# Substitutions in a nanobody against a PIN-family toxin

A tryptophan sits on a helix at one side of this binding site, with alanines, leucines and other aromatic residues nearby. The site belongs to a putative toxin-antitoxin system toxin component of the PIN family, from Pseudomonadota, and the binder was a nanobody. Every structure and outcome here came from computation, so each is an informed guess rather than a measurement.

Target sequence: MKAMLLDTNVLVAALSSARGASYALLQAVASARLRMVASPAVWLEYESVLKRDEIRALHGFSVDQVDAFLSALAVWVEPVILHYIWRPQLRDPGDEMVLEAAVNARVHALVTCNVRDFSMVAPRFSLAVKTPAQALAFLEDAL

Starting nanobody: EVQLVESGGGLVQAGGSLRLSCVASGIDISTEAMAWYRQPPGNERDWVATIARSTARYADSVKGRFTVSRDNAKNTLYLQMNSLEPEDTATYYCWDFMGKIWGQGTLVTVSS

In silico complex, binder last:
Amino acid sequence: MKAMLLDTNVLVAALSSARGASYALLQAVASARLRMVASPAVWLEYESVLKRDEIRALHGFSVDQVDAFLSALAVWVEPVILHYIWRPQLRDPGDEMVLEAAVNARVHALVTCNVRDFSMVAPRFSLAVKTPAQALAFLEDAL
Amino acid sequence: EVQLVESGGGLVQAGGSLRLSCVASGIDISTEAMAWYRQPPGNERDWVATIARSTARYADSVKGRFTVSRDNAKNTLYLQMNSLEPEDTATYYCWDFMGKIWGQGTLVTVSS
Repeated sequence: MKAMLLDTNVLVAALSSARGASYALLQAVASARLRMVASPAVWLEYESVLKRDEIRALHGFSVDQVDAFLSALAVWVEPVILHYIWRPQLRDPGDEMVLEAAVNARVHALVTCNVRDFSMVAPRFSLAVKTPAQALAFLEDAL
Repeated sequence: EVQLVESGGGLVQAGGSLRLSCVASGIDISTEAMAWYRQPPGNERDWVATIARSTARYADSVKGRFTVSRDNAKNTLYLQMNSLEPEDTATYYCWDFMGKIWGQGTLVTVSS
């Protein structure tokens, strides 16, 4: 079964539209057709970003609804254990934490709406970086 | 079109039990995270319980008294409410997190 790490912007997209590839990926996670992984640092990033006022304007959840959603998501998500630590490769600490978790978990893909944020560094780790649409197509090809 | 329809509410004496149902159409609830919320008269909606796959979580105020479950073949979410108290009086709603859809609600009144 494919394992993926979903960048926070994928969760934002999934909660903002019920008709996109990001939403379909979360449905695949919910039905155990896709393994989703996160480290503690990535998880804290999810909570922090989803609760920002400007992000809540996009998905429409209250802070309490974000907490309840994250509680449900935690049932589906597999923890990442960090074995490999390196000097920062990226300027944004949030992107660095996402890269670190994806490499340590040996995911089949890091999924992000902003592939360019990772495109220069990902090949150094043999890490596939995909948009939600590419990830969904990749998942469906394995069927 | 996605719809959630609650039923099973009514008047019950304190200490009694009720089972609420939420029938979904237009979605497959087995691929969703679902919740029950309640709105006491004159108050905001409060979270009651969440179910994702086979794992359920509960608000402290209902823990041990309420059980959320679902029947995927009937596409139906349930809330079994036991040991009801007057404070449980509210309109109960089912909620689909990813679809962002509410049902119409079903009223539960617990008399002392």

Numbering runs sequentially along each chain rather than by an antibody scheme. All substitutions were in the nanobody, and each mutant was built on and compared with the baseline, the best design up to that point.

## T50K and K100Y

T50 in CDR2 rested against target A72. K100 in CDR3 hydrogen-bonded to the backbone of target L15 and H59 and lay against F61. The T50K/K100Y variant showed much poorer predicted binding, with no reliable placement on the target. Tyrosine cannot reproduce lysine's flexible, multiple hydrogen-bond donor, and K50 may have put a long, charged side chain where there was little room.

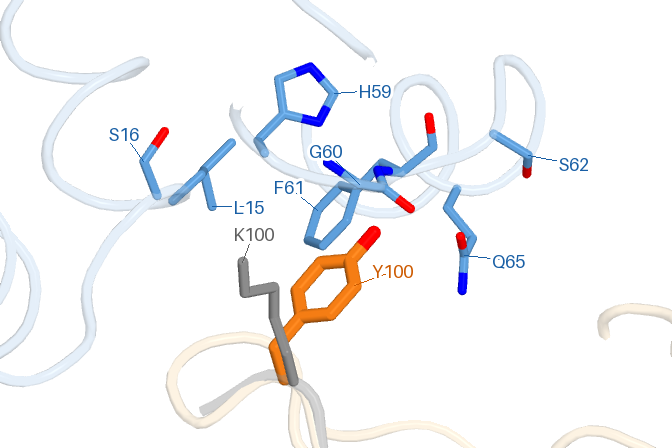
K100Y on the baseline pose near target L15, H59 and F61, with the old side chain gray, the new one orange and target residues blue. Dashes in these pictures mark polar contacts in a single prediction; the text counts only contacts that most of the models share.

## E32I and K100L

E32 in CDR1 hydrogen-bonded to target Y23 and Q27, while K100 reached the backbone of target L15 and H59. Against the target, the E32I/K100L variant performed worse than the baseline in the prediction. Its pose was uncertain. Neither new side chain can form hydrogen bonds, so either loss could have been responsible.

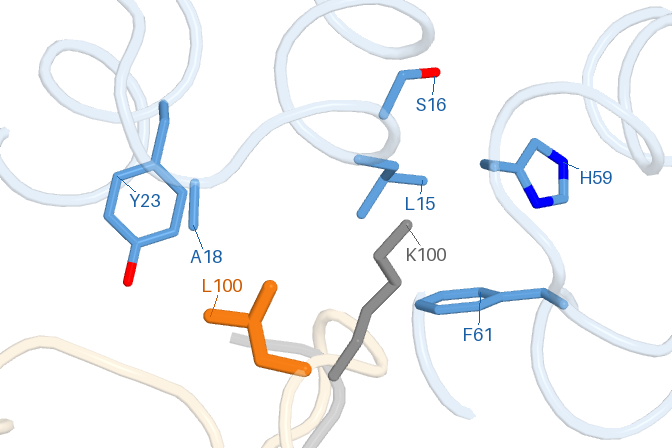
K100L on the baseline pose near target L15, H59 and F61.

## R57K

R57 in CDR2 hydrogen-bonded to both the side chain and backbone of target S71. The R57K variant was predicted to perform better and became the baseline. Lysine kept the positive charge and both hydrogen bonds, so the contacts did not explain the gain.

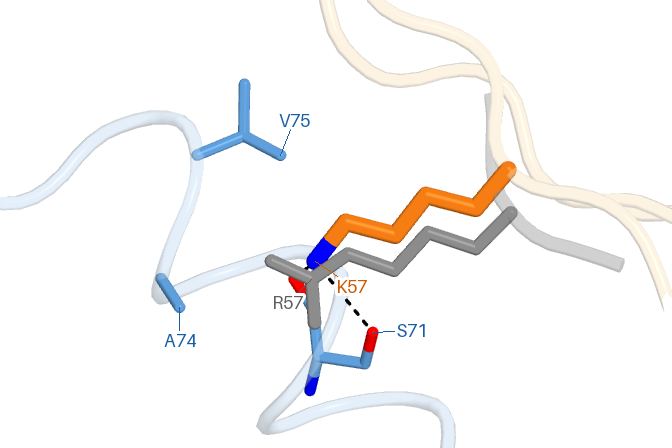
R57K beside target S71, A74 and V75.

## R53N

R53 in CDR2 donated hydrogen bonds to the backbone of target V29 and A30 and lay against target A32 and W76. Per the model, binding after R53N moved sharply downward, and no dependable pose emerged. Asparagine was probably too short for those backbone contacts, though this need not have been the cause.

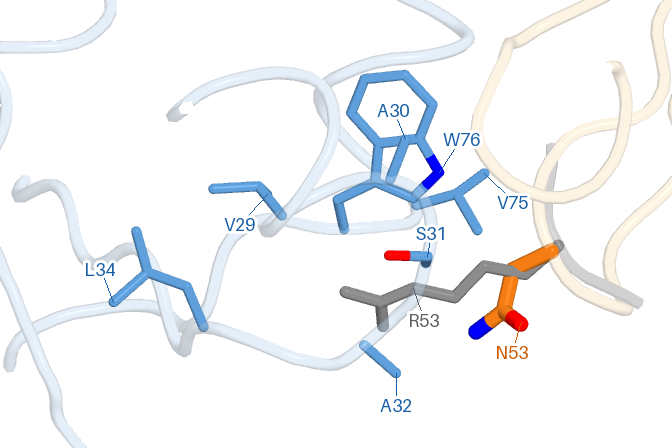
R53N on the baseline pose near target V29, A30 and W76.

## S30I, E32P and A33G

In CDR1, S30 grazed target A30 and S31, E32 bonded to target Y23 and Q27, and A33 rested on target W76. This variant showed poorer predicted binding. I30 and P32 made no lasting contact, G33 only brushed W76, and nanobody T31 lost its hold on target Q27. CDR1 seemed to have loosened, which CDR3's added contacts with target Q65 and A72 did not offset.

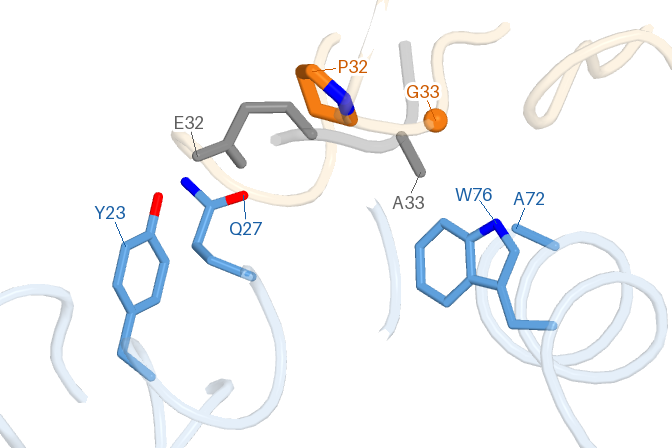
E32P and A33G near target Y23, Q27, A72 and W76.

## I27V and E32F

I27 in CDR1 only brushed target Y23, and E32 bonded to target Y23 and Q27. Against the target, the I27V/E32F variant performed better in the model and became the baseline, retaining K57.

F32 gave up the hydrogen bonds and settled among target A30, F69, A72, L73 and W76, while V27 made no lasting contact. Nanobody R53 now lay along target V75 and W76, and A33 drew away from W76. Burying a ring in this nonpolar pocket probably outweighed the lost polar contacts, although E32F was not tested alone.

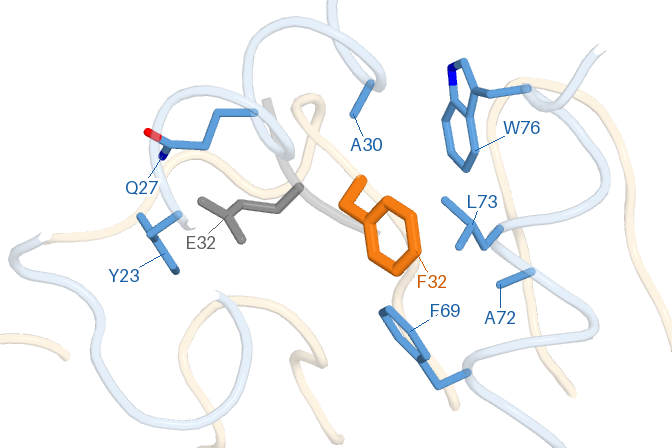
E32F among target A30, F69, A72, L73 and W76.

## R53S

R53 now leaned on target V75 and W76. The R53S variant was predicted to perform on par with the baseline, so R53 stayed. Serine kept the W76 contact but lost V75, and framework Y37 met target Q65. In this background, arginine's length and charge appeared dispensable.

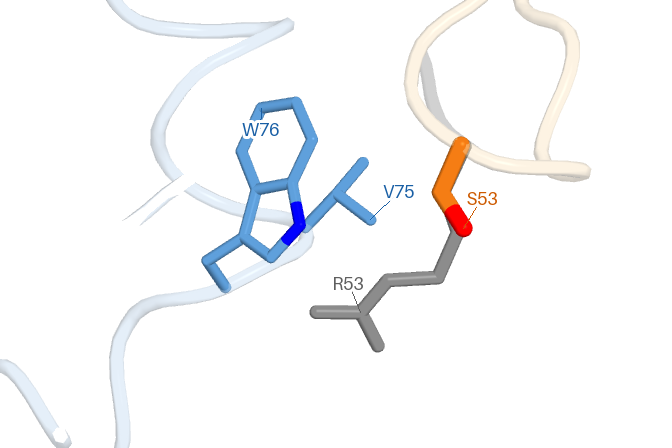
R53S beside target V75 and W76.

## F32M, M98I and G99P

F32 filled the nonpolar pocket. In CDR3, M98 lay against target Y23 and L26, its backbone hydrogen-bonded to Y23, and G99 had no stable partner. Per the model, binding after these substitutions fell steeply.

M32 merely grazed target Q27. I98 kept the packing and reached target W76 but lost the hydrogen bond, while P99 touched Y23. Nanobody F97 also left target F61, and K57 lost a bond to target S71. A vacated pocket and a stiffer CDR3 may both have contributed.

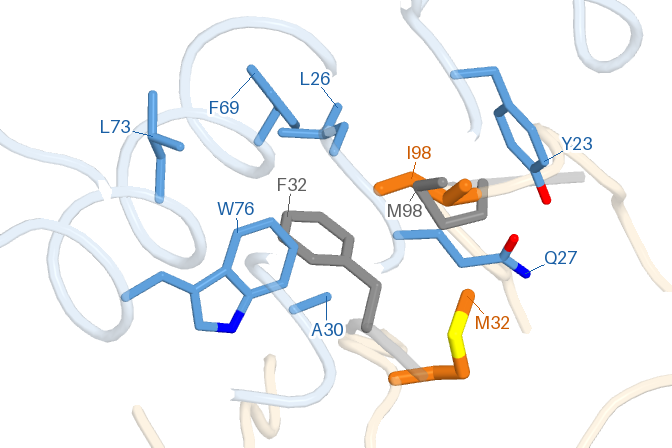
M98I and F32M near target Y23, L26, F69 and W76.

## R53F, W95S and F97W

R53 lay on target V75 and W76. In CDR3, W95 covered target F61 and Q65, and F97 met target F61, A68 and F69. The variant showed far poorer predicted binding and could not be placed reliably. Shrinking one ring and enlarging another plausibly spoiled the fit around F61, but F53 could also have interfered.

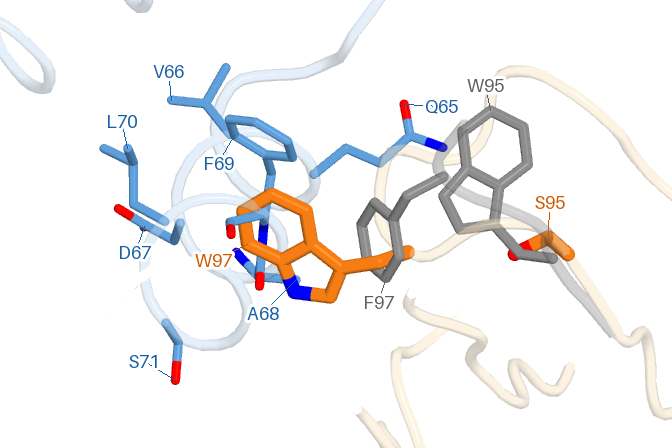
F97W and W95S on the baseline pose near target Q65, A68 and F69.

## F32K, T55V and A56T

F32 occupied the pocket, T55 in CDR2 touched target V75, and A56 had no consistent contact. Against the target, this variant performed far worse than the baseline in the prediction, with no credible pose. Burying a charge among nonpolar residues is costly, making K32 the likeliest cause, though the CDR2 substitutions were not tested separately.

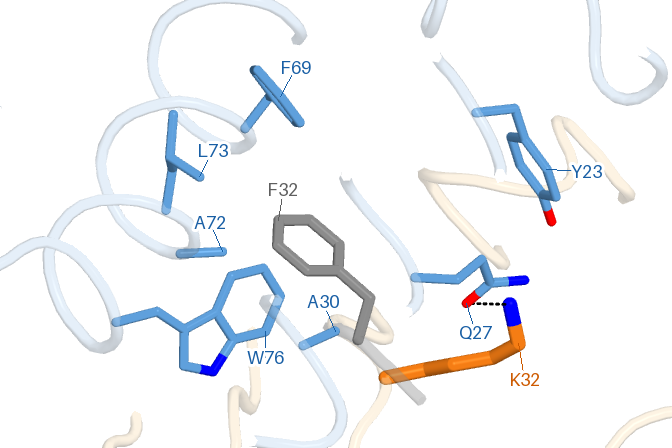
F32K near target A30, F69, L73 and W76.

## R53V

R53 rested against target V75 and W76. The R53V variant was predicted to perform far worse, and its placement was unresolved. Serine had been tolerated, so lost length or charge was an insufficient explanation. Valine and the earlier asparagine both branch close to the backbone, which may suit this loop poorly.

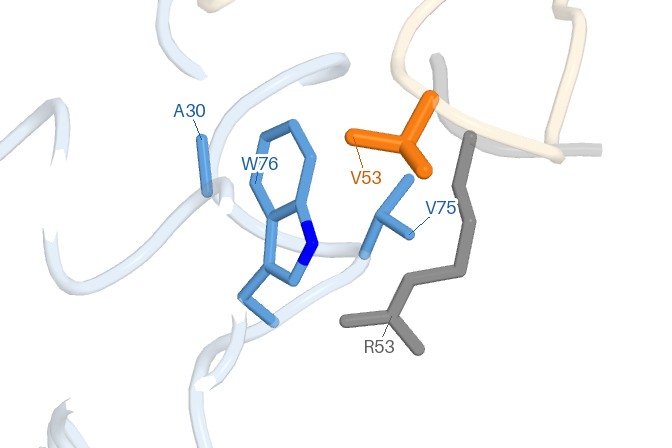
R53V near target A30, V75 and W76.

## G99L

G99 in CDR3 made no persistent contact with the target. Per the model, binding after G99L moved neither up nor down to any real degree, and glycine was kept. Leucine only skimmed target Y23, suggesting room for a side chain but little surface to bury.

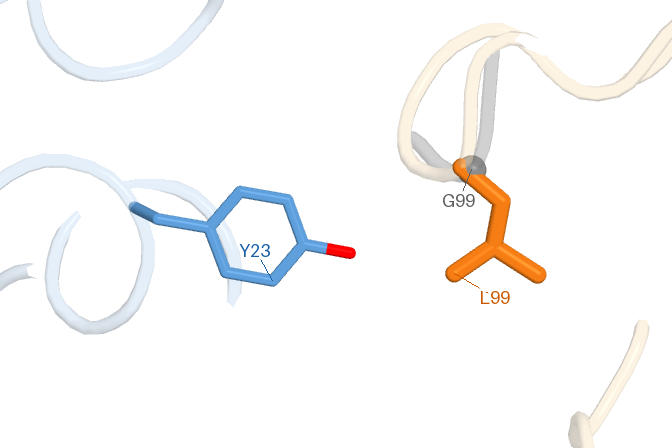
G99L beside target Y23.

## F32V and K57L

F32 sat in the pocket and K57 hydrogen-bonded to target S71. The F32V/K57L variant showed much poorer predicted binding. V32 just reached target A30, and L57 touched S71 without bonding to it. Nanobody W95 and F97 also lost target Q65 and F61, respectively. Valine was probably too small for the pocket, and the missing hydrogen bond may have added to the cost.

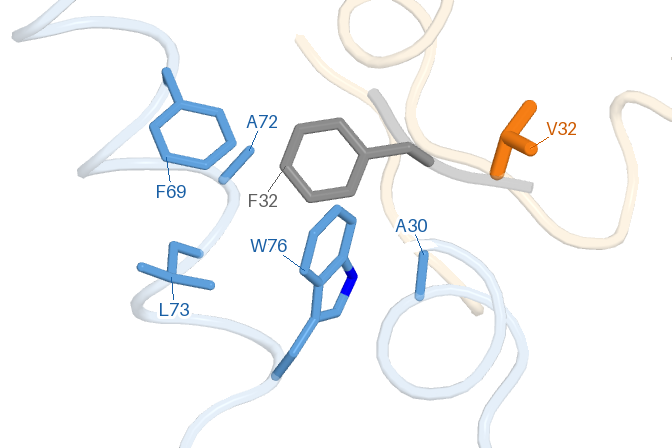
F32V near target A30, F69, A72, L73 and W76.

## F32Y and K100N

F32 was enclosed by nonpolar target residues, and K100 bonded to the backbone of target L15 and H59. Against the target, the F32Y/K100N variant performed far worse in the model, which settled on no clear pose. Tyrosine's hydroxyl may have lacked a partner in the pocket, or asparagine may have fallen short of the backbone carbonyls.

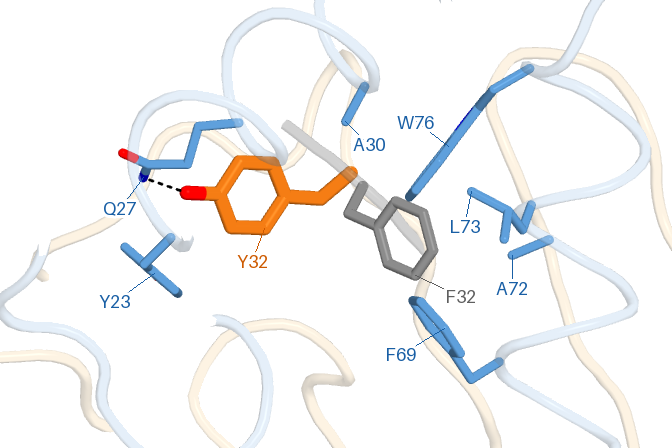
F32Y near target A30, F69, L73 and W76.

## T31N, F32K and S54T

T31 in CDR1 brushed target A30 and S31, F32 filled the pocket, and S54 in CDR2 had no regular partner. This variant was predicted to perform far worse than the baseline. K32 only skirted target Y23, Q27 and W76, N31 grazed target A30 and W76, and T54 stayed unengaged. Nanobody K57 lost a bond to target S71. As before, lysine seemed a poor substitute for the buried ring.

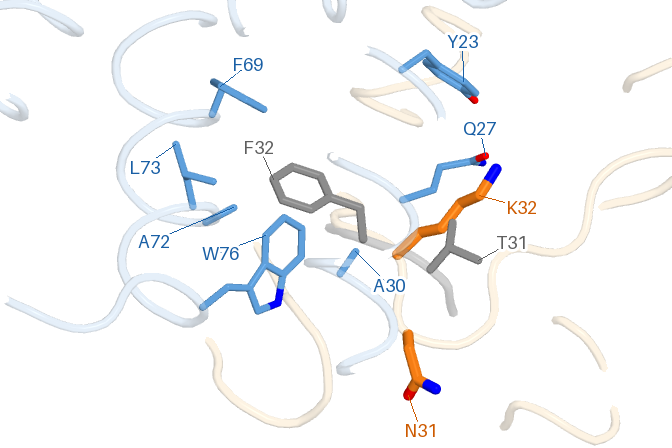
F32K and T31N near target Y23, Q27, A30 and W76.

## F32L, A52K and G99S

F32 held the pocket, A52 in CDR2 nestled against target A72, V75 and W76, and G99 was free of contacts. Per the model, binding after these substitutions dropped sharply, leaving no trustworthy pose. Lysine probably crowded the space that alanine had occupied, and leucine may have filled the pocket less well than a flat ring.

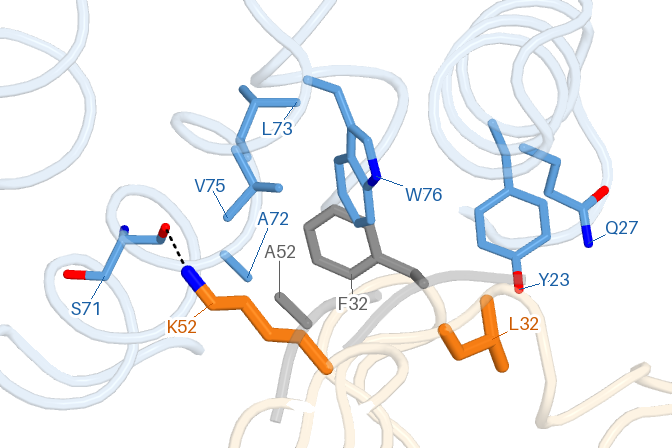
A52K and F32L near target A72, L73, V75 and W76.

## T31N and A33P

T31 lightly touched target A30 and S31, as A33 did target A72 and W76. The T31N/A33P variant showed far poorer predicted binding. N31 remained peripheral and P33 pressed onto A72 and W76, but nanobody F32 lost target F69, L73 and W76 and turned up against Q27. Proline may have reshaped CDR1 and displaced its neighbor from the pocket.

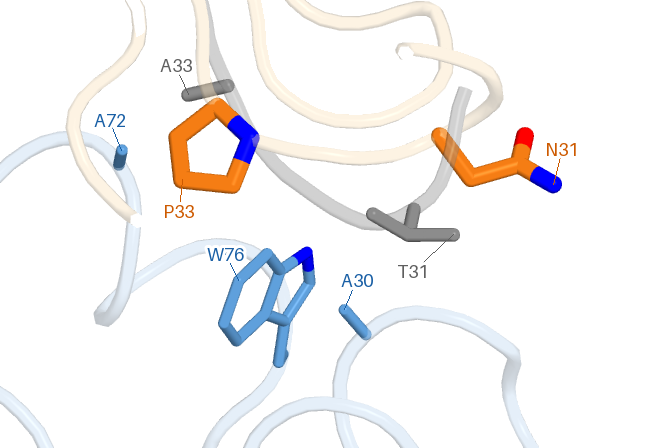
A33P and T31N near target A30, A72 and W76.

## T31N, T55I and A56G

T31 grazed target A30 and S31, T55 touched target V75, and A56 had no lasting contact. Against the target, this variant performed better in the prediction and became the baseline.

N31 brushed target Q27 and A30, I55 rested on V75, and G56 remained unengaged, while nanobody K57 gained packing against target S71. Isoleucine may have matched the nonpolar V75 better, and glycine may have let CDR2 settle, but no substitution could be credited alone.

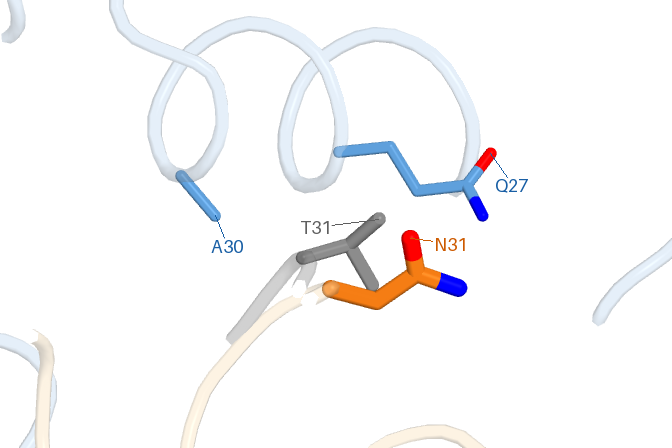
T31N beside target Q27 and A30.

## What this target wants from a binder

The best design carried I27V, T31N, E32F, T55I, A56G and R57K. It had a confidently modelled interface and was predicted to bind far better than the starting nanobody.

Best design: EVQLVESGGGLVQAGGSLRLSCVASGVDISNFAMAWYRQPPGNERDWVATIARSIGKYADSVKGRFTVSRDNAKNTLYLQMNSLEPEDTATYYCWDFMGKIWGQGTLVTVSS

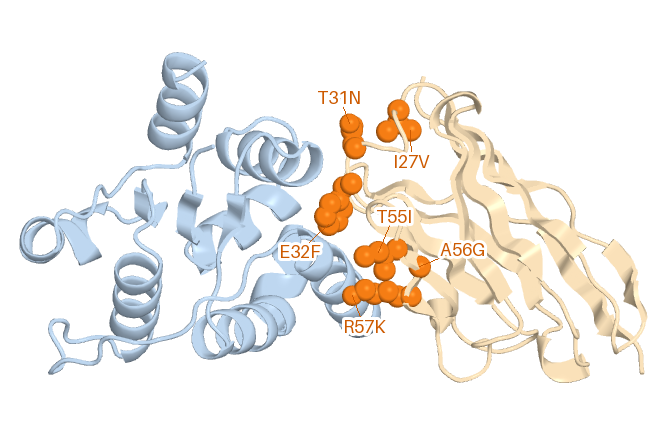
The whole final complex, with the target pale blue, the nanobody pale orange and side chains that differ from the start as orange spheres.

The predictions favored phenylalanine at nanobody position 32, in the pocket formed by target A30, F69, A72, L73 and W76. Every mutant that replaced it fared far worse, although each carried other substitutions too. In CDR2, they favored a small A52, arginine or serine at 53, a nonpolar I55 against target V75, and K57 bonding to target S71.

In CDR3, the favored designs kept aromatic W95 and F97 around target F61, M98 against target Y23 and L26, and the long K100 reaching the backbone of target L15 and H59. These positions were changed only in combinations, so their individual importance was less certain.

The predictions argued against asparagine or valine at 53 and, more tentatively, against lysine at 32, 50 or 52 and proline at 33. Added contacts were of little use when the ring at position 32 left its pocket.